Side-chain changes in a minibinder against an ArsR-type helix-turn-helix protein

The target is an HTH ArsR-type domain-containing protein. Its binding site is mostly helical and joins residues near the two ends of the chain, mixing hydrophobic patches with polar and charged side chains.

Target sequence: MDQVEIFKALSNKTRLQILNWLKDPDLNFPEQKQHANFDHGVCVGQIQVKAGLTQSTVSEYLSTLQRAGLVKSTRVGQWTYYQRNEEAFDALSKIIQTDI

Starting minibinder, 93 residues: SSSSSRRLSKKEFEEFFAKYGKKIKRNFLRLTREGIKANAAEATATTTTTTTTTTTTTTADTGDFNLNENGNGDDTVEAAAYDIFNLVLGPKS

Predicted starting complex, target first:
């Protein structure tokens, strides 16, 4: 786990907001038409609408989070979904509590 | 008696690091500051490629934390660190 890369990805207000929304997708996003639950995460289009950003900006932010290992993408048909990488966040929380 | 907050307050943030030691807090703030600096450096490199030299709104609109021209953004670093703390260590849903 590269702590510098992770903190770079986390040190942006909008990327933090996206991650906070993905923490509780049921609270932050409406029911998805293609995949009714959030088992694979939130489709990129819903993240774009809620953030109020262009598609290219949202894609860049999600790519940055993914390179840091903080999110995972899943493709189902032509739709791409993003969710928090809970393993990465669990590891990070343990490191912060014991050895950072 | 009644616990009211799902999100950690600033008091809880300070109490957490008091419990685990000031060294841990110092390192957390240092990593946060380095992340902010790395984002600013990346934005500068990207700007030279796009030639949109007058677009300062890109920095403000991108949501990057700004350590500013004074070189000391302790309040900014703490605000960013607090947000990161809540994301990573805040209560799960």
């Amino acid at each position: 786990m590269d702590q510098v890369e992770i903190f770079k990805a986390l040190s942006n207000k909008t990327r933090l907001q996206i991650l906070n929304w993905l923490k509780d997708p049921d609270l932050n996003f409406p029911e998805q038409k293609q995949h009714a639950n959030f088992d694979h995460g939130v489709c990129v289009g819903q993240i774009q609408v809620k953030a109020g950003l262009t598609q290219s900006t949202v894609s860049e932010y999600l790519s940055t989070l993914q390179r840091a290992g903080l999110v995972k993408s899943t493709r189902v048909g032509q739709w791409t979904y993003y969710q928090r990488n809970e393993e990465a966040f669990d590891a990070l929380s343990k490191i912060i509590q014991t050895d950072i | 008696s009644s616990s009211s907050s799902r999100r950690l307050s600033k008091k809880e943030f300070e109490e957490f690091f008091a419990k685990y030691g000031k060294k841990i807090k110092r390192n957390f703030l240092r990593l946060t500051r380095e992340g902010i600096k790395a984002n600013a450096a990346e934005a500068t490199a990207t700007t030279t490629t796009t030639t949109t030299t007058t677009t300062t709104t890109t920095t403000a609109d991108t949501g990057d934390f700004n350590l500013n021209e004074n070189g000391n953004g302790d309040d900014t670093v703490e605000a960013a660190a607090y947000d990161i703390f809540n994301l990573v260590l805040g209560p799960k849903s």

At the start, the binder's second helix lies against target Phe7, Lys8 and Ile100, and a loop runs past target Ser11 to Lys13. Its third helix covers target Leu16, Leu19 and Phe89, and its first helix reaches target Gln97. All structures and outcomes here are computed, not measured, and come from assessing the interface of predicted complexes. Each design is made from, and compared with, the best one so far, called the working design.

(1) F65Y+L89F. Binder Phe65 rests on target Ser11, Asn12, Lys13 and Leu16, and binder Leu89, in the third helix, on target Ser93 and Gln97. The result is a predicted gain, and this becomes the working design. Tyr65 keeps the same partners, while the binder's new Phe89 also reaches target Ile96. Wider hydrophobic coverage may contribute, although the two changes are not separated.

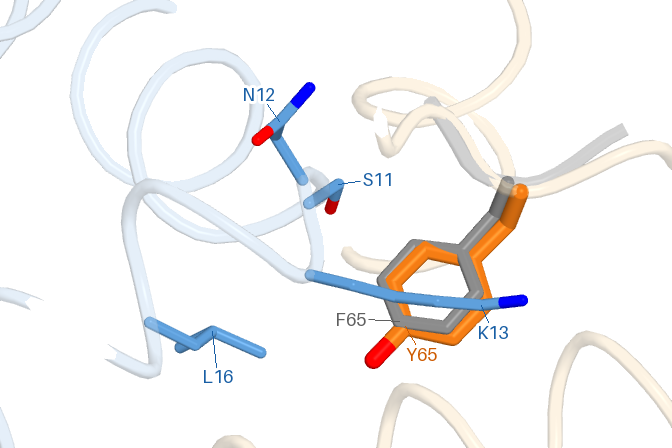
F65Y, with the old side chain in gray, the new one in orange, and target Ser11, Asn12, Lys13 and Leu16 in blue. Each close-up shows one of several predicted models, with close polar atoms joined by dashes; only those that persist from model to model count as bonds in the text.

(2) I36V+Y65F. Binder Ile36, in the second helix, grazes target Ser11, and binder Tyr65 lies along target Ser11 to Lys13 and Leu16. The pair is expected to hurt and is dropped. Both new residues keep the old partners, so the contacts do not explain the loss.

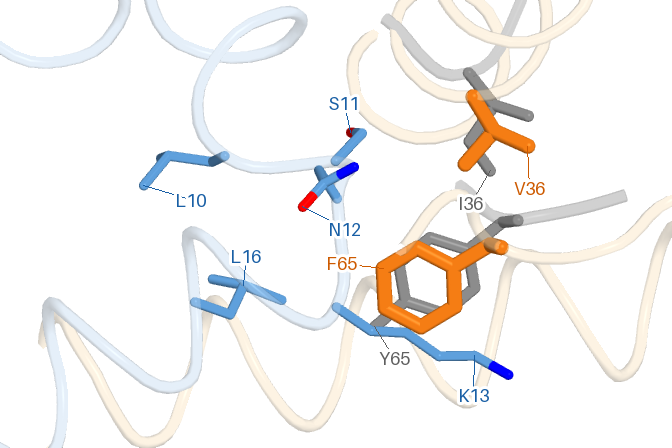
I36V+Y65F beside target Leu10, Ser11, Asn12, Lys13 and Leu16.

(3) A38M+Y65F. Binder Ala38, in the second helix, touches target Lys8, and binder Tyr65, beside target Asn12, again loses its hydroxyl. Predicted binding is about the same, and the working design stays. Met38 adds contact with target Val4, while Phe65 keeps the tyrosine's partners. The added contact could offset a cost of removing the hydroxyl.

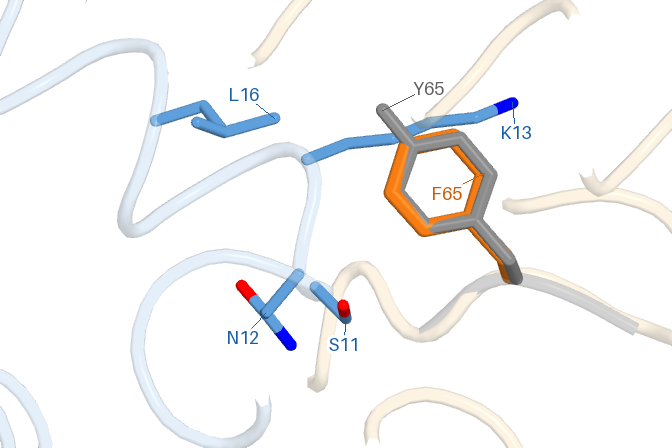
Y65F beside target Ser11, Asn12, Lys13 and Leu16.

(4) S3A+F16Y. Binder Ser3 has no stable target contact, whereas binder Phe16, in the first helix, leans on target Gln97. This design is less likely to bind, by the model, and is discarded. Tyr16 only brushes Gln97, and binder Tyr20 loses its hydrogen bond to that residue. Because Ala3 also lacks a partner, disturbance around Gln97 is the likelier cause.

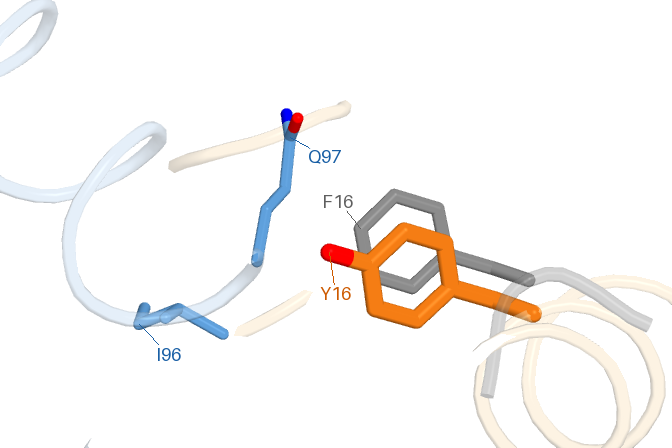
F16Y near target Ile96 and Gln97.

(5) N86F+S93W. Binder Asn86, in the third helix, hydrogen-bonds through its backbone to target Lys23, and the binder's terminal Ser93 touches target Asp24. A predicted loss follows, and neither change is kept. Phe86 scarcely meets Lys23, and Trp93 finds no lasting partner. The rings may fit this polar edge poorly.

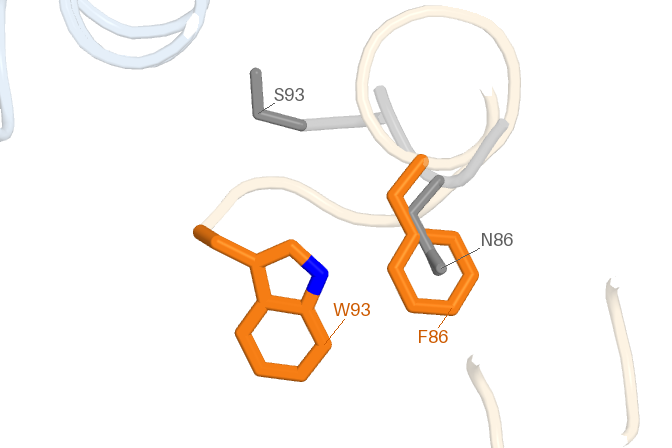
N86F+S93W, with the old binder overlaid on the new pose and no target residue near enough to draw.

(6) T32V+V88I. Binder Thr32, in the second helix, skims target Phe7 and Ser11, and binder Val88, in the third, sits against target Phe89, Leu92 and Ser93. The prediction is essentially unchanged, so the working design stands. Ile88 keeps the same partners, and Val32 settles against Phe7 as binder Ile84 loses it, possibly an even trade.

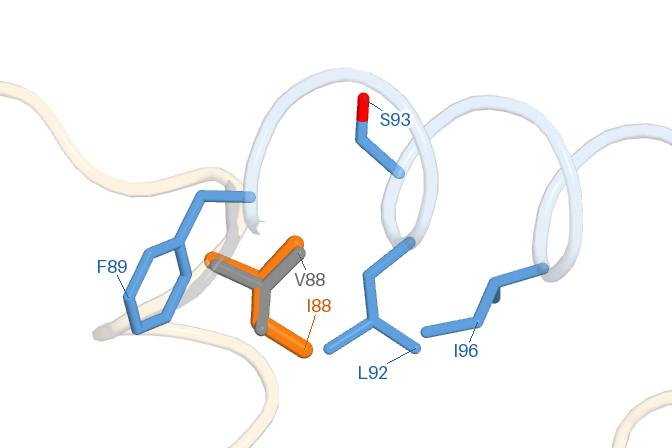
V88I among target Phe89, Leu92, Ser93 and Ile96.

(7) D83E+S93T. Binder Asp83, in the third helix, lightly touches target Leu16, and binder Ser93 meets target Asp24. The changes are predicted to be neutral and are not retained. Glu83 remains peripheral, and Thr93 adds a hydrogen bond to Asp24. Binder Tyr65 and Leu87 both lose target Leu16, which may cancel any benefit.

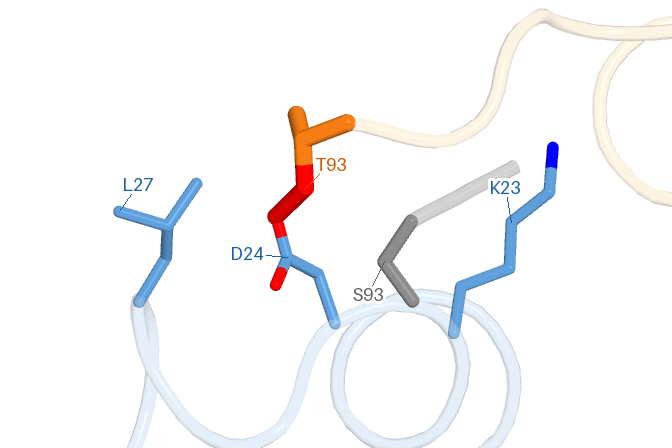
S93T near target Lys23, Asp24 and Leu27.

(8) I36F+L87F. Binder Ile36 grazes target Ser11. Binder Leu87, in the third helix, lies against target Leu16, Leu19, Asn20 and Phe89, and its backbone bonds to target Lys23. The outcome is a predicted loss, and the pair is dropped. Phe36 stays marginal. Phe87 extends to target Leu10, but binder Tyr65 and Ile84 lose target Leu16, suggesting that the ring displaces neighbouring contacts.

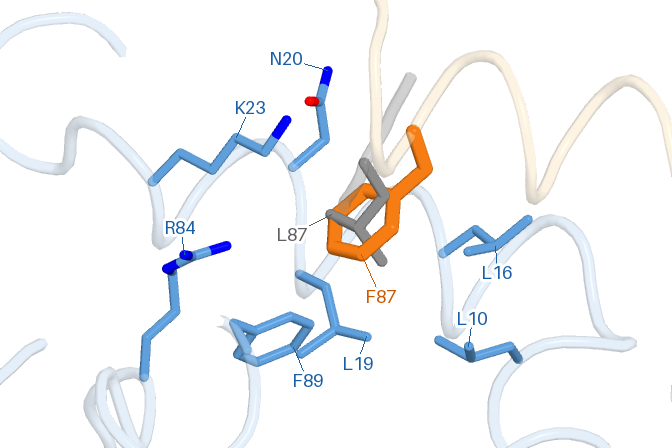
L87F among target Leu10, Leu16, Leu19, Asn20, Lys23 and Phe89.

(9) L87A+S93Y. Binder Leu87 covers the patch around target Leu19, and binder Ser93 adjoins target Asp24. By the model, binding is about as likely as before, and the working design stays. Ala87 gives up the packing but has backbone hydrogen bonds to target Lys23 and Arg84, while Tyr93 rests on target Leu27. Either these contacts compensate or the leucine matters less than its many neighbours suggest.

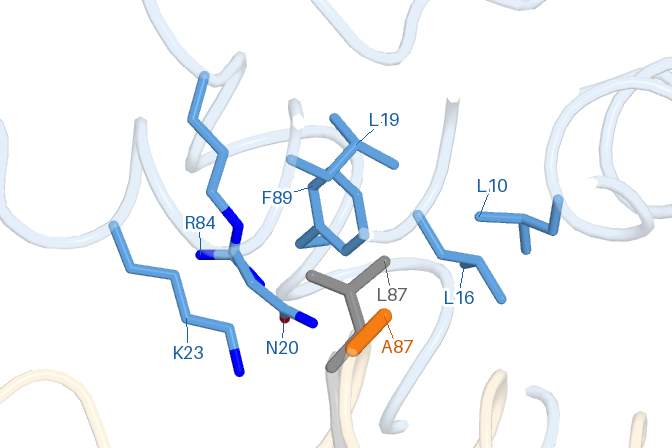
L87A near target Leu16, Leu19, Lys23, Arg84 and Phe89.

(10) I24F+G35E. In the binder's second helix, Ile24 lightly contacts target Ile96, Thr98 and Ile100, and Gly35 just meets target Phe7, Lys8 and Ser11. The predicted loss is large, and both changes are discarded. Phe24 touches Phe7, and Glu35 forms a salt bridge with target Arg15, but binder contacts with target Ile96 and Gln97 are rearranged or lost. Added bulk at either position may shift the helix.

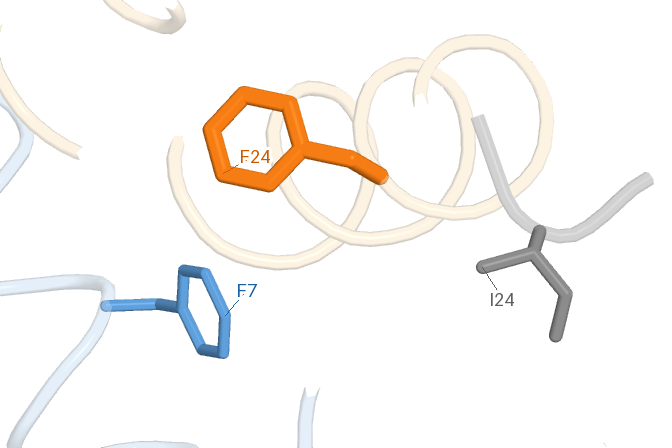
I24F beside target Phe7, with the old binder overlaid on the new pose.

(11) G63W+N86D. The backbones of binder Gly63, in the loop, and binder Asn86 hydrogen-bond to target Lys13 and Lys23, respectively. Little difference in binding is expected, and neither change is kept. Trp63 retains a backbone bond to Lys13, while Asp86 only brushes Lys23. Binder Thr62 loses hydrogen bonds as binder Asp64 gains contacts, so the loop seems able to adjust.

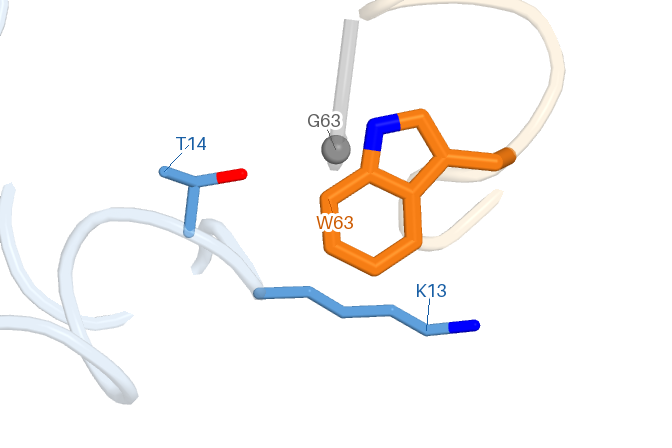
G63W near target Lys13 and Thr14, with the old binder overlaid on the new pose.

(12) E42V+F89G. Binder Glu42, in the second helix, forms a salt bridge with target Lys8 but sits near the like-charged target Glu60. Binder Phe89 covers target Ser93, Ile96 and Gln97. These changes are expected to hurt and are dropped. Val42 has no stable partner, and Gly89 hardly reaches target Ser93. Losing the salt bridge, the ring's packing or both could account for the result.

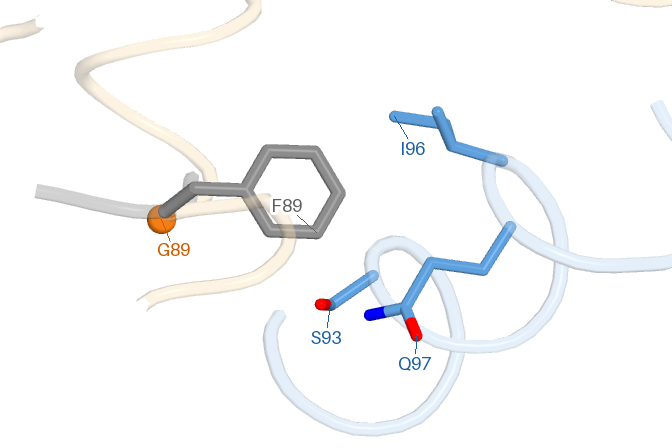
F89G near target Ser93, Ile96 and Gln97.

(13) I24R+T46K. Binder Ile24 skims target Ile96, Thr98 and Ile100, while binder Thr46, further along the second helix, has no lasting contact. This design is more likely to bind, by the model, and becomes the working design. Arg24 hydrogen-bonds to the backbone of target Gln97 and Thr98 and lies against Thr98 and Ile100. Lys46 forms a salt bridge with target Glu60, which is no longer close to binder Glu42. Arginine suits the exposed carbonyls at a helix end, and lysine complements an acidic neighbour, so either may contribute.

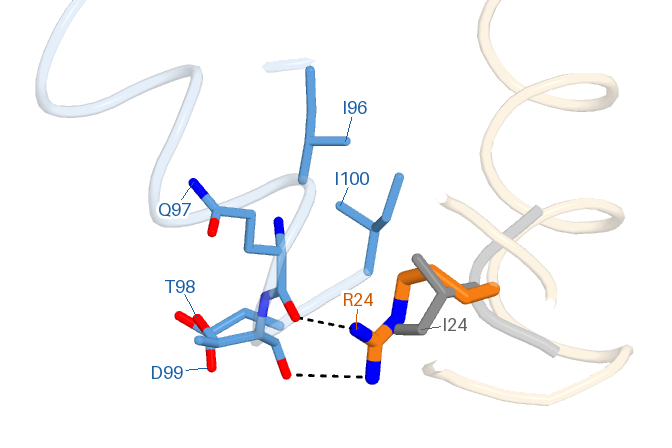
I24R beside target Ile96, Gln97, Thr98, Asp99 and Ile100.

(14) I84N+G90E. Binder Ile84, in the third helix, nestles against target Phe7, Leu10 and Leu16. Just beyond that helix, the backbone of binder Gly90 bonds to target Lys23. The pair is expected to hurt greatly and is rejected. Asn84 retains only Leu10, while Glu90 forms a salt bridge with Lys23. A polar amide in a hydrophobic patch is the likelier cause, though Glu90 may share the blame.

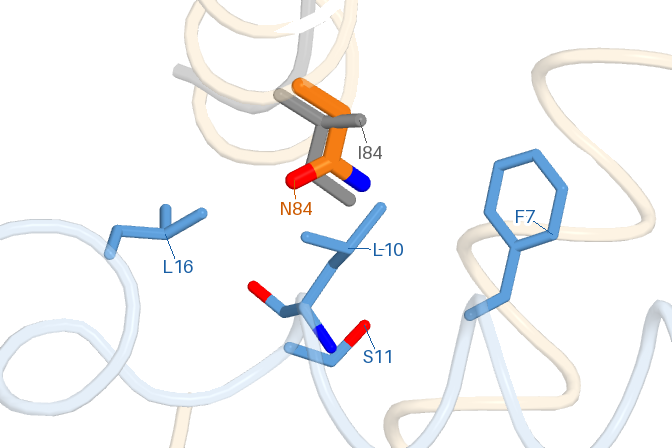
I84N among target Phe7, Leu10, Ser11 and Leu16.

(15) G35I+L87E. Binder Gly35 just meets target Phe7, Lys8 and Ser11, and binder Leu87 occupies the patch around target Leu19. The model makes this design far less likely to bind, and it is discarded. Ile35 presses on target Val4, Phe7 and Lys8, and Glu87 pairs with target Arg84, but binder Arg24, Leu31 and Ala38 lose contacts. As in design 10, a side chain at position 35 may displace the helix. Placing a charge among leucines may also be costly.

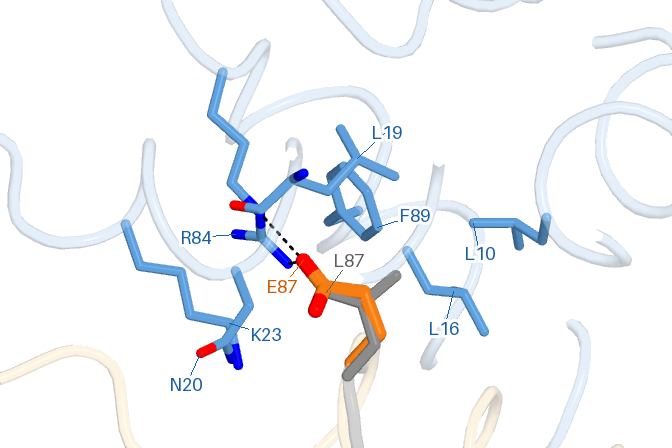
L87E among target Leu16, Leu19, Arg84 and Phe89.

(16) G63S+F89M. Binder Gly63 bonds to the backbone of target Lys13, and binder Phe89 spans target Ser93, Ile96 and Gln97. Predicted binding holds level, and the working design stands. Ser63 keeps a backbone bond to Lys13, and Met89 keeps target Ser93 and Gln97. A long hydrophobic side chain apparently can stand in for the ring.

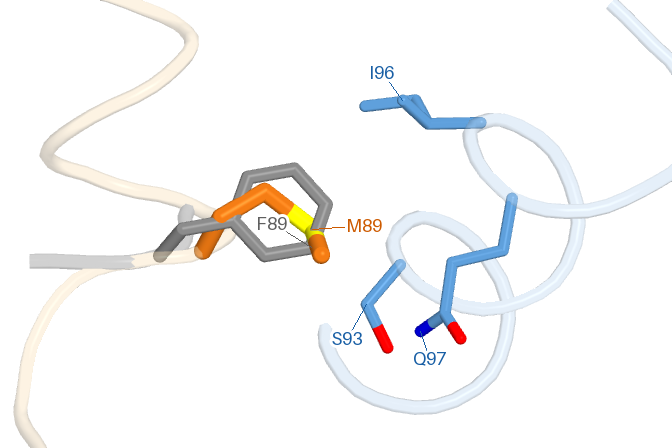
F89M near target Ser93, Ile96 and Gln97.

(17) T56E+G90A. Binder Thr56, in a loop, has no stable target partner, and binder Gly90 bonds through its backbone to target Lys23. The pair is expected to help and enters the working design. Glu56 makes no lasting contact, and Ala90 keeps the Lys23 bond. Binder Ser93 gains a backbone bond to target Asp24, while binder Asn86 loses its bond to Lys23. Alanine may steady the tail, being less flexible than glycine, but the contacts do not settle the cause.

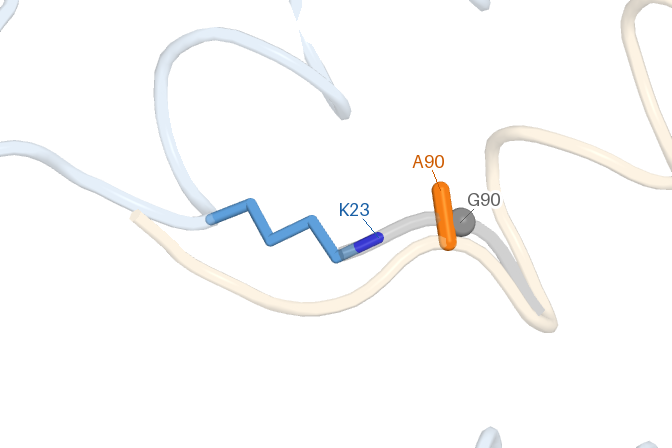
G90A beside target Lys23.

(18) L31G+E56R. Binder Leu31, in the second helix, rests on target Phe7 and Ile100, and binder Glu56 has no regular partner. There is no clear predicted gain or loss, and neither change is kept. Gly31 only grazes Phe7, binder Ile84 loses that residue, and Arg56 stays free. The contacts do not explain why the lost packing is tolerated.

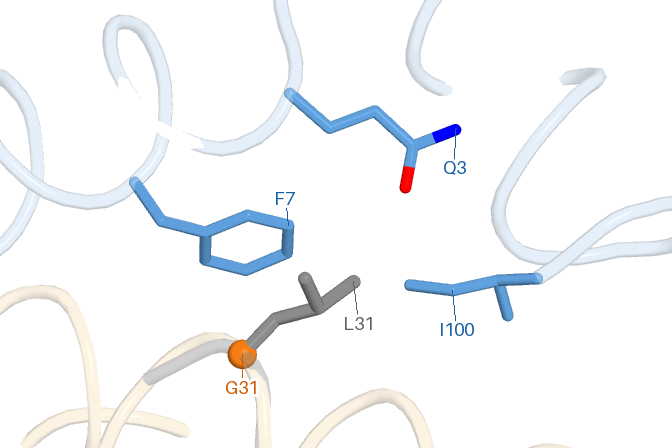
L31G near target Gln3, Phe7 and Ile100.

(19) S2H+F89Q. Binder Ser2 lacks a stable contact, and binder Phe89 lies across target Ser93, Ile96 and Gln97. A predicted loss leaves the working design in place. His2 finds no partner, while Gln89 hydrogen-bonds to target Ser93 but loses Ile96 and Gln97. Since the similarly sized methionine is tolerated, hydrophobic character probably matters here.

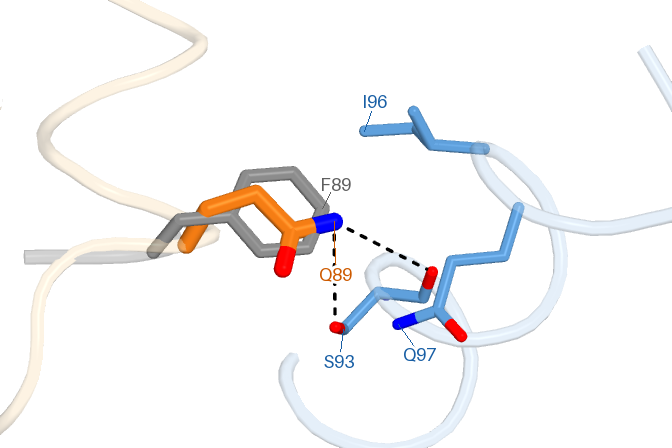
F89Q near target Ser93, Ile96 and Gln97.

Design 17 is the best overall, carrying I24R+T46K+T56E+F65Y+L89F+G90A. It shows a large predicted gain over the start, and its interface is modelled with confidence.

Final sequence: SSSSSRRLSKKEFEEFFAKYGKKRKRNFLRLTREGIKANAAEATAKTTTTTTTTTETTTADTGDYNLNENGNGDDTVEAAAYDIFNLVFAPKS

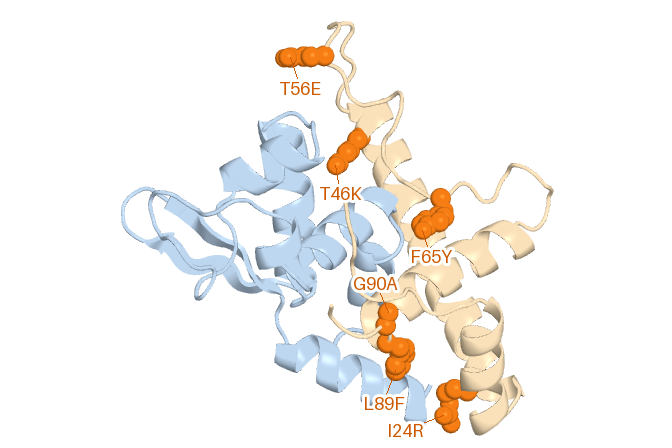
The final complex, with the target in pale blue, the binder in pale orange and side chains that differ from the start as orange spheres.

Because the changes come in pairs, preferences at single positions are inferences. The predictions favor a hydrophobic face on the binder's third helix: Ile84 against target Phe7, Leu10 and Leu16, valine or isoleucine at 88 against target Phe89 and Leu92, and phenylalanine or methionine at 89 against target Ser93 and Gln97. Binder position 87 accepts leucine or alanine. Binder Phe16 and Phe28 add aromatic packing around target Ile96.

Around this core, the predictions favor matched polar groups: binder Arg24 at the target's C-terminal backbone, binder Tyr20 at target Gln97, binder Glu42 at target Lys8 and binder Lys46 at target Glu60. They also lean toward tyrosine at binder position 65 and alanine at 90. They disfavor designs that replace binder Gly35 with a larger residue, put asparagine at 84, put phenylalanine or glutamate at 87, or make 89 tiny or polar. A new salt bridge or hydrogen bond should not be expected to make up for disturbed hydrophobic packing.